# Side-chain changes in a minibinder for a Parcubacteria nucleotidyltransferase domain

A methionine, flanked by leucines and charged residues on a helix, marks the centre of the site studied here. It belongs to the target, a polymerase beta nucleotidyltransferase domain-containing protein from the Parcubacteria group. All structures and binding outcomes below came from calculation, and none was measured.

Target sequence: MNNAVLTVLPETQQEALKNLGVVLLYVHGSVATGSARKDSDVDIAVLFDHTPADSVEATAGIVAALHGFEKEREMDVSILNEASPLLNQTVASQGKLLYARLPDDALLFEMRAMHEYEYSRQVVRLGQELALQYKYKNTRAYD

Starting binder sequence: SKRGMLEYLRKNLGRYYPDFDEEKVARIYNRLAAEVEENDLDYEEIIKAARRILAEVAAEDAQ

The predicted pose of the binder on its target:
Amino acid sequence: MNNAVLTVLPETQQEALKNLGVVLLYVHGSVATGSARKDSDVDIAVLFDHTPADSVEATAGIVAALHGFEKEREMDVSILNEASPLLNQTVASQGKLLYARLPDDALLFEMRAMHEYEYSRQVVRLGQELALQYKYKNTRAYD
Amino acid sequence: SKRGMLEYLRKNLGRYYPDFDEEKVARIYNRLAAEVEENDLDYEEIIKAARRILAEVAAEDAQ
């Protein structure tokens, strides 16, 4: 459950994230839910103001900006800009917000993530229905 | 769903704006819900309206 309107990170890390174009940064996964084992990675999800051209470089930048945030666990960084609707919905519903450019950025991301997840499931169901109808129609095309 | 988006805003506004009391949350929610219904807003329009209404209500209370 998200419990912060403001970021909990030191100002130096906040400035580094801002300079990288970060809009939102969440912790998610087992660390965020409190079920992590000692050796679990910390799952970090980041939304940038523009989709990074080089995801490896962007990830390295995040790890560098968060130097000292986690001392014993490895960081696993996901970029939300083009992530699956399932990942975005999982982050929105279960993530812990560590950084936001503005508080409303987080609220609005979470509203959009819920909608896009619901929509993606409807498109899958419609495609399955249309495929069945097309198959059924072709078996009857001789009529 | 549109209802789900509106309910999410109502339930979670205080998490991001802890100074907002119940009256302020209700004002934001009711304005957004009215606009969604009156103008048949799509989901992107709901997001844009939510951001605008948040700013409008903040400005009203700053006076």

The 63-residue binder laid its first and third helices around that methionine, M111. The target's L107, L108 and M114 extended the nonpolar surface, while its D104, D105, E110, R112, H115 and E118 formed a polar border. Each round mutated the parent, meaning the best design up to that point.

## 1. L to I at position 54

The binder's L54, on the third helix, only grazed the target's D104. With isoleucine there, the design was predicted to bind better and became the parent. I54 lightly touched both D104 and L107, while the binder's L13 lost its contact with L107. These small shifts did not clearly explain the gain.

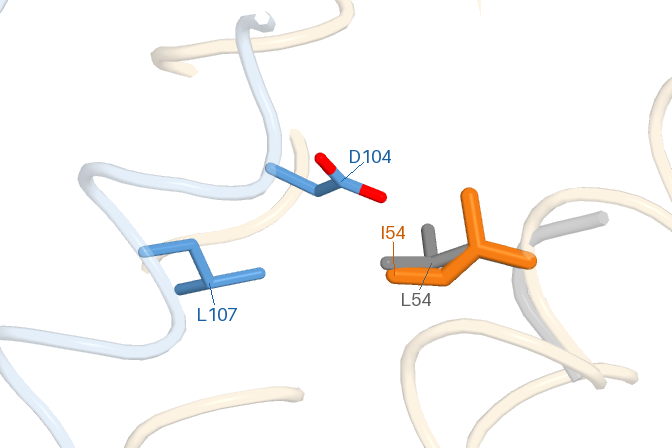
L to I at position 54 near D104 and L107, with the old side chain gray, the new one orange and target residues blue. Dashes in these pictures mark polar contacts in a single prediction; the text counts only contacts that most of the models share.

## 2. I to R at position 47 and R to K at position 51

On the third helix, I47 rested against the target's L108, M111 and R112, and R51 touched L108 and formed salt bridges with D104 and D105. The calculation strongly disfavored the double mutation, which was discarded. No reliable pose emerged. A positive charge among nonpolar residues and beside R112 was a plausible cause, although the lysine may have contributed.

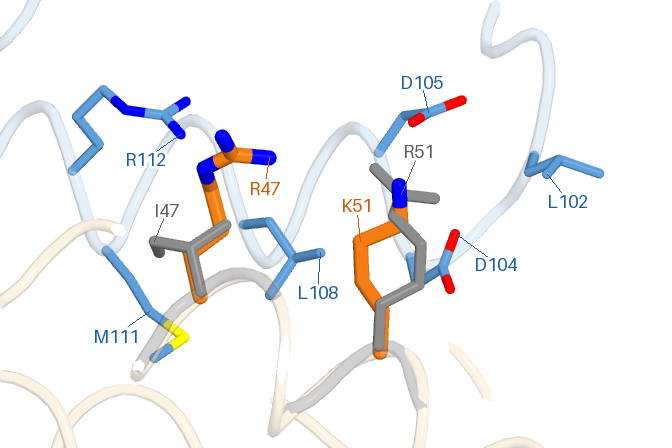
I to R at position 47 and R to K at position 51, overlaid on the parent's pose near the target's D104, D105, L108, M111 and R112.

## 3. R to Q at position 15 and Y to L at position 17

The binder's R15, on the first helix, paired with the target's E110, and Y17, in the following loop, lay against P103 and D104. This variant was expected to be a much weaker binder and was dropped. It could not be placed with confidence. Both mutations removed polar groups suited to an acidic border, but their effects could not be separated.

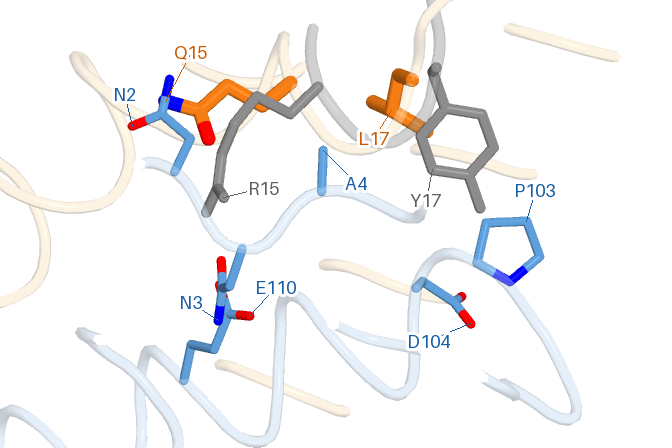
R to Q at position 15 and Y to L at position 17, overlaid on the parent's pose near the target's P103, D104 and E110.

## 4. M to T at position 5

M5, on the binder's first helix, reached the target's M111, M114 and H115. Threonine was predicted to bind worse, so the parent stood. T5 touched only M111, and was probably too short to span the patch.

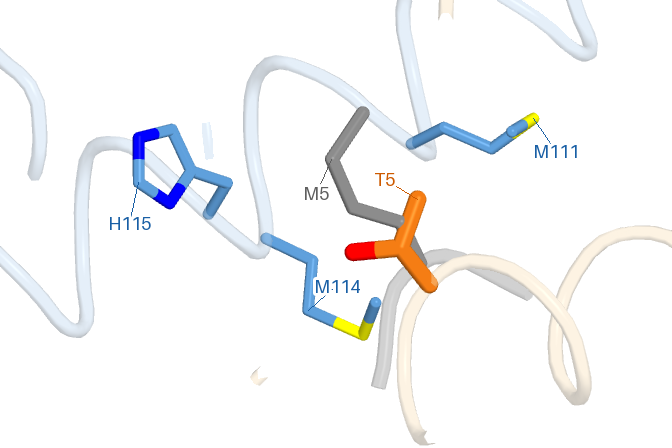
M to T at position 5, with the target's M111, M114 and H115.

## 5. M to W at position 5

Tryptophan next replaced the methionine lying across the target's M111, M114 and H115. The calculation disfavored it heavily, and M5 stayed. W5 met M114 and H115 but missed M111, suggesting that a rigid double ring could not settle where the flexible chain had.

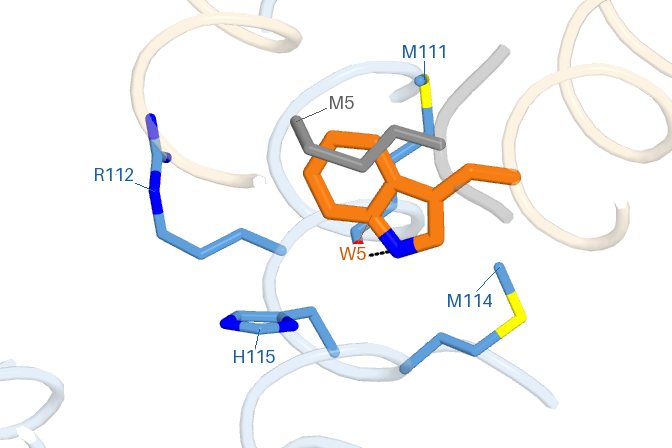
M to W at position 5, with the target's M111, R112, M114 and H115.

## 6. L to R at position 9

L9, a turn further along the first helix, contacted the target's L107 and M111. The arginine variant was predicted to bind far worse and was rejected. The model found no dependable pose, probably because a charge had been forced into the nonpolar centre of the interface.

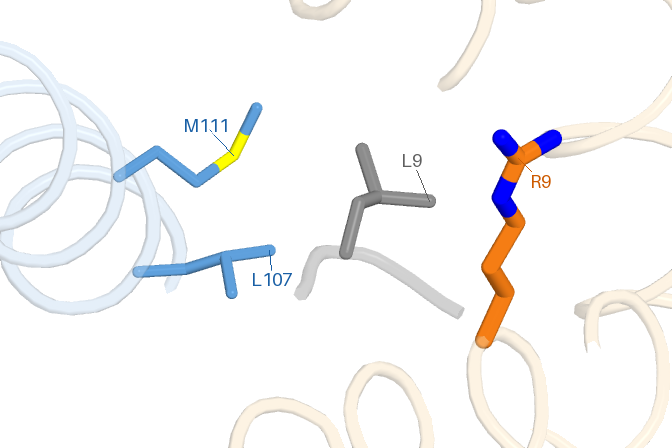
L to R at position 9, overlaid on the parent's pose beside the target's L107 and M111.

## 7. S to K at position 1

The binder's terminal S1 made a backbone hydrogen bond to the target's E118. Lysine was expected to give a weaker binder and was not kept. K1 held no lasting contact, and the binder's L9 lost touch with L107. The nearby glutamate apparently did not secure a mobile terminal lysine.

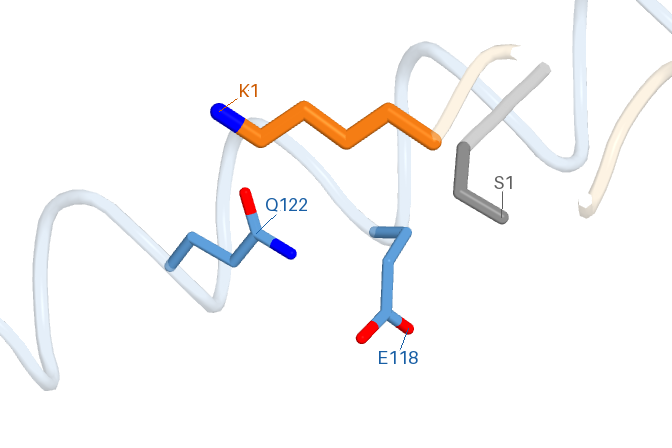
S to K at position 1, with the target's E118 and Q122.

## 8. I to L at position 47

The binder's I47 sat against the target's L108, M111 and R112. The calculation favored leucine, and this design became the parent. L47 touched the same residues, so the contacts offered no explanation. Leucine's greater preference for helices, or its different branching, may have improved the fit.

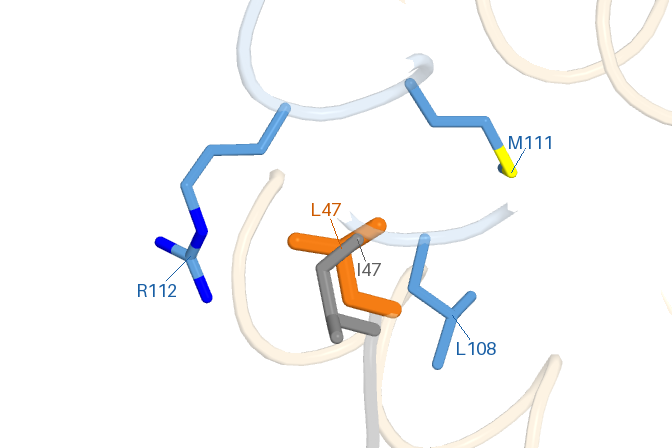
I to L at position 47, with the target's L108, M111 and R112.

## 9. M to E at position 5

Glutamate was substituted for the binder's M5, which covered the target's M111, M114 and H115. Binding was predicted to be worse, and the parent was retained. E5 touched M114 and hydrogen-bonded to H115, while the binder's Y43 gained hydrogen bonds to the backbone of M111 and R112. These additions seemingly did not repay the lost nonpolar contact between position 5 and M111.

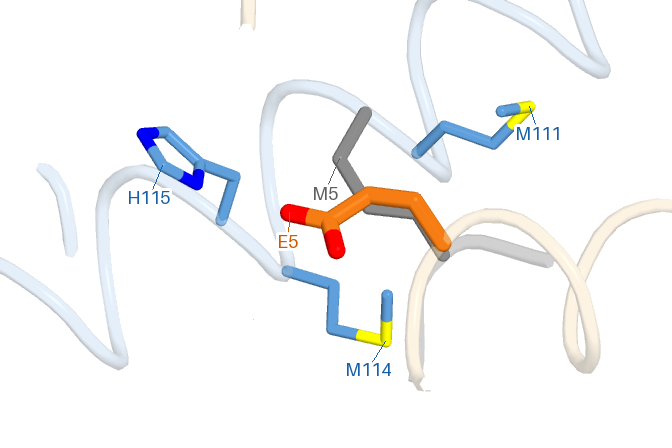
M to E at position 5, with the target's M111, M114 and H115.

## 10. Y to W at position 17

The loop residue Y17 lay against the target's P103 and D104 and hydrogen-bonded to the D104 backbone. Tryptophan was disfavored by the calculation and set aside. W17 kept only P103, which the binder's Y16 no longer reached. The larger ring may have crowded this corner.

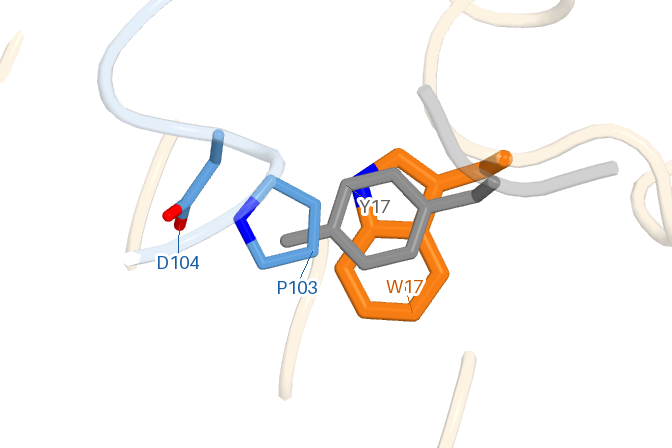
Y to W at position 17, with the target's P103 and D104.

## 11. Y to M at position 17

Methionine then replaced the same tyrosine beside the target's P103 and D104. Predicted binding was essentially unchanged, and the parent remained. M17 also touched only P103, and the binder's Y16 again lost that contact, but L13 regained L107. The tyrosine's hydrogen bond thus appeared dispensable, pointing to bulk or rigidity as tryptophan's problem.

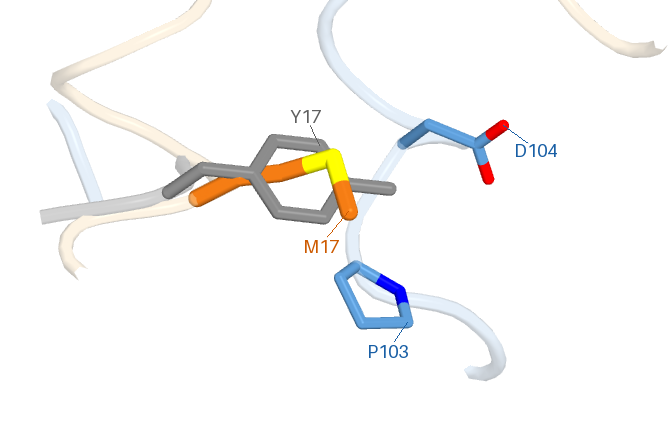
Y to M at position 17, with the target's P103 and D104.

## 12. R to L at position 3 and Y to R at position 17

R3, on the first helix, had no persistent target contact, whereas Y17 engaged the target's P103 and D104. The double mutant was expected to be a stronger binder, and both mutations were carried forward. R17 touched P103 and formed a salt bridge with D104, which the binder's R51 gave up. The binder's L13 regained L107, and I54 settled against D104. The new ion pair was a plausible reason, but L3, though it made no steady contact, may have helped through the binder's fold.

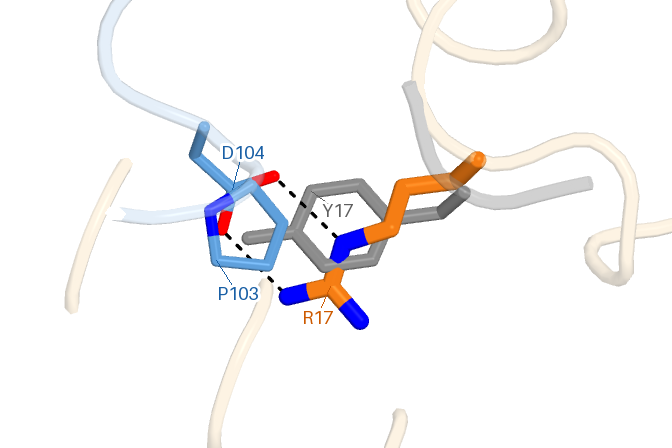
Y to R at position 17, with the target's P103 and D104.

## 13. L to K at position 13

L13, late in the first helix, leaned on the target's L107. With lysine, the design was predicted to bind much worse and was abandoned. Its placement was uncertain. As at position 9, a charge beside L107 probably spoiled nonpolar packing.

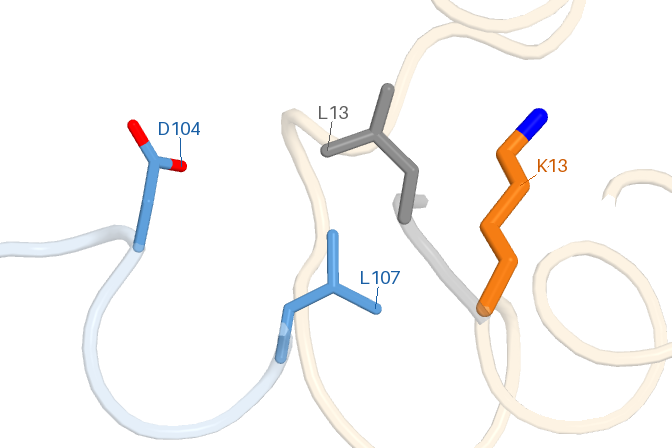
L to K at position 13, overlaid on the parent's pose near the target's D104 and L107.

## 14. L to F at position 47

The binder's L47 contacted the target's L108, M111 and R112. The calculation disfavored phenylalanine, leaving leucine in place. F47 retained M111 and R112 but lost L108, suggesting that a flat ring fitted less well than a branched aliphatic chain.

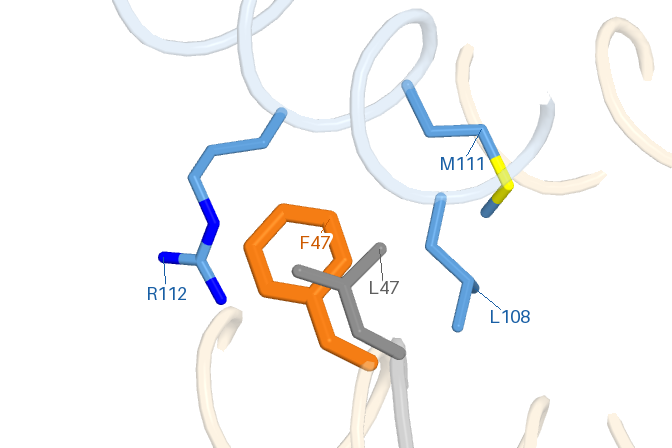
L to F at position 47, with the target's L108, M111 and R112.

## 15. Y to D at position 43 and E to K at position 44

Early in the third helix, Y43 touched the target's H115 and E44 formed a salt bridge with R112. The pair was predicted to bind about as well as the parent and was not adopted. D43 still touched H115, K44 had no stable partner, and the binder's R15 and Y16 gained contact with the target's A4. The salt bridge seemed expendable, although compensation could have hidden its loss.

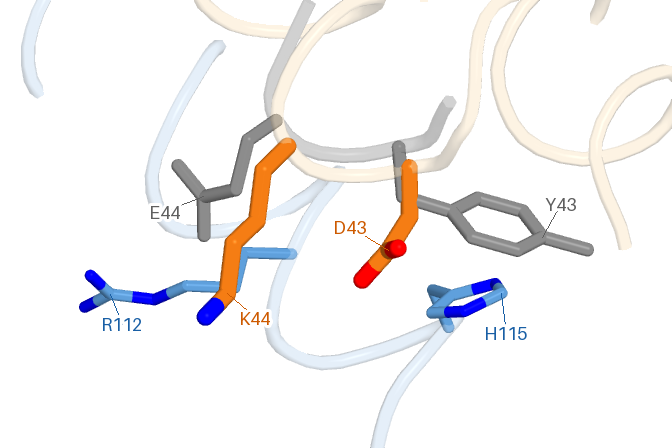
Y to D at position 43 and E to K at position 44, with the target's R112 and H115.

## 16. M to Y at position 5

Tyrosine took the place of M5 against the target's M111, M114 and H115. A weaker binder was expected from this mutation, so methionine was kept. Y5 preserved those contacts, but the binder's S1 lost its hydrogen bond to E118. The ring may have displaced the start of the chain.

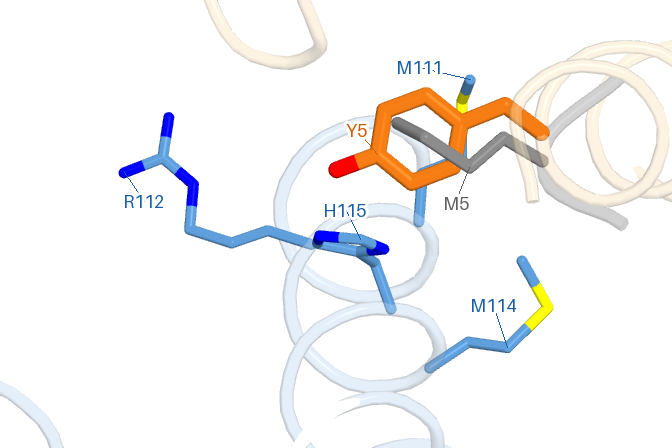
M to Y at position 5, with the target's M111, R112, M114 and H115.

## 17. Y to I at position 8 and Y to N at position 43

Y8, on the first helix, spanned the target's L107, E110, M111 and M114 and hydrogen-bonded to E110, while Y43 touched H115. The combination was strongly disfavored by the calculation and discarded. I8 lost L107 and the hydrogen bond, N43 hydrogen-bonded to H115, and the binder's S1, M5 and L9 lost E118, M114 and L107, respectively. Losses along the first helix made position 8 the likelier cause, though it was never mutated alone.

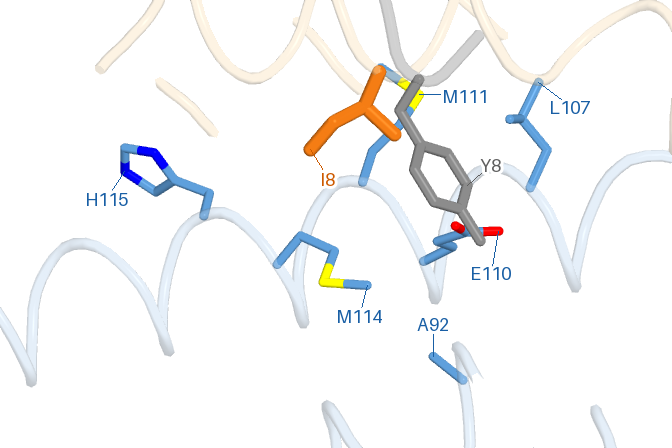
Y to I at position 8, with the target's A92, L107, E110, M111, M114 and H115.

## 18. A to S at position 50

A50, on the third helix, brushed the target's L108. Serine left predicted binding about the same, and the parent was kept. S50 grazed L108 and M111, probably too lightly to matter.

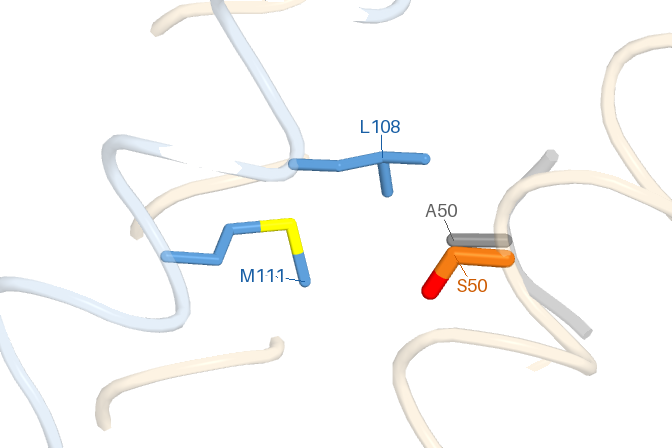
A to S at position 50, with the target's L108 and M111.

## What the target asks of a binder

The best design arose in round 12 and carried R to L at position 3, Y to R at position 17, I to L at position 47 and L to I at position 54. Its interface was modelled with confidence, and it was predicted to bind far better than the starting design.

Final binder sequence: SKLGMLEYLRKNLGRYRPDFDEEKVARIYNRLAAEVEENDLDYEEILKAARRIIAEVAAEDAQ

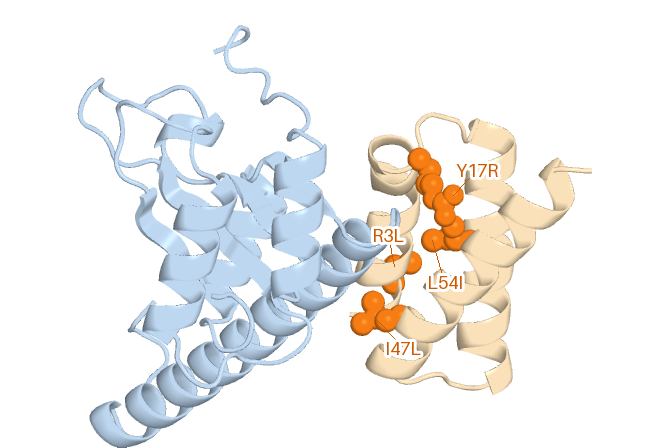
The final complex, with the target pale blue, the binder pale orange and side chains that differ from the start as orange spheres.

The predictions favored nonpolar cover for the target's L107, L108, M111 and M114. On the binder, this meant flexible methionine at position 5, leucine at positions 9, 13 and 47, and isoleucine at position 54. Tyrosine at position 8 probably served by combining broad packing with a hydrogen bond to E110.

At the acidic border, the best-predicted design paired the binder's R15, R17 and R51 with the target's E110, D104 and D105, respectively, and kept the backbone bond from S1 to E118. The evidence for each arginine came only from double mutations. Positions 43, 44 and 50 appeared more tolerant.

The calculations argued against charge at positions 5, 9, 13 and probably 47, lysine at position 1, a short side chain at position 5, aromatic rings at positions 5 and 47, and tryptophan at position 17.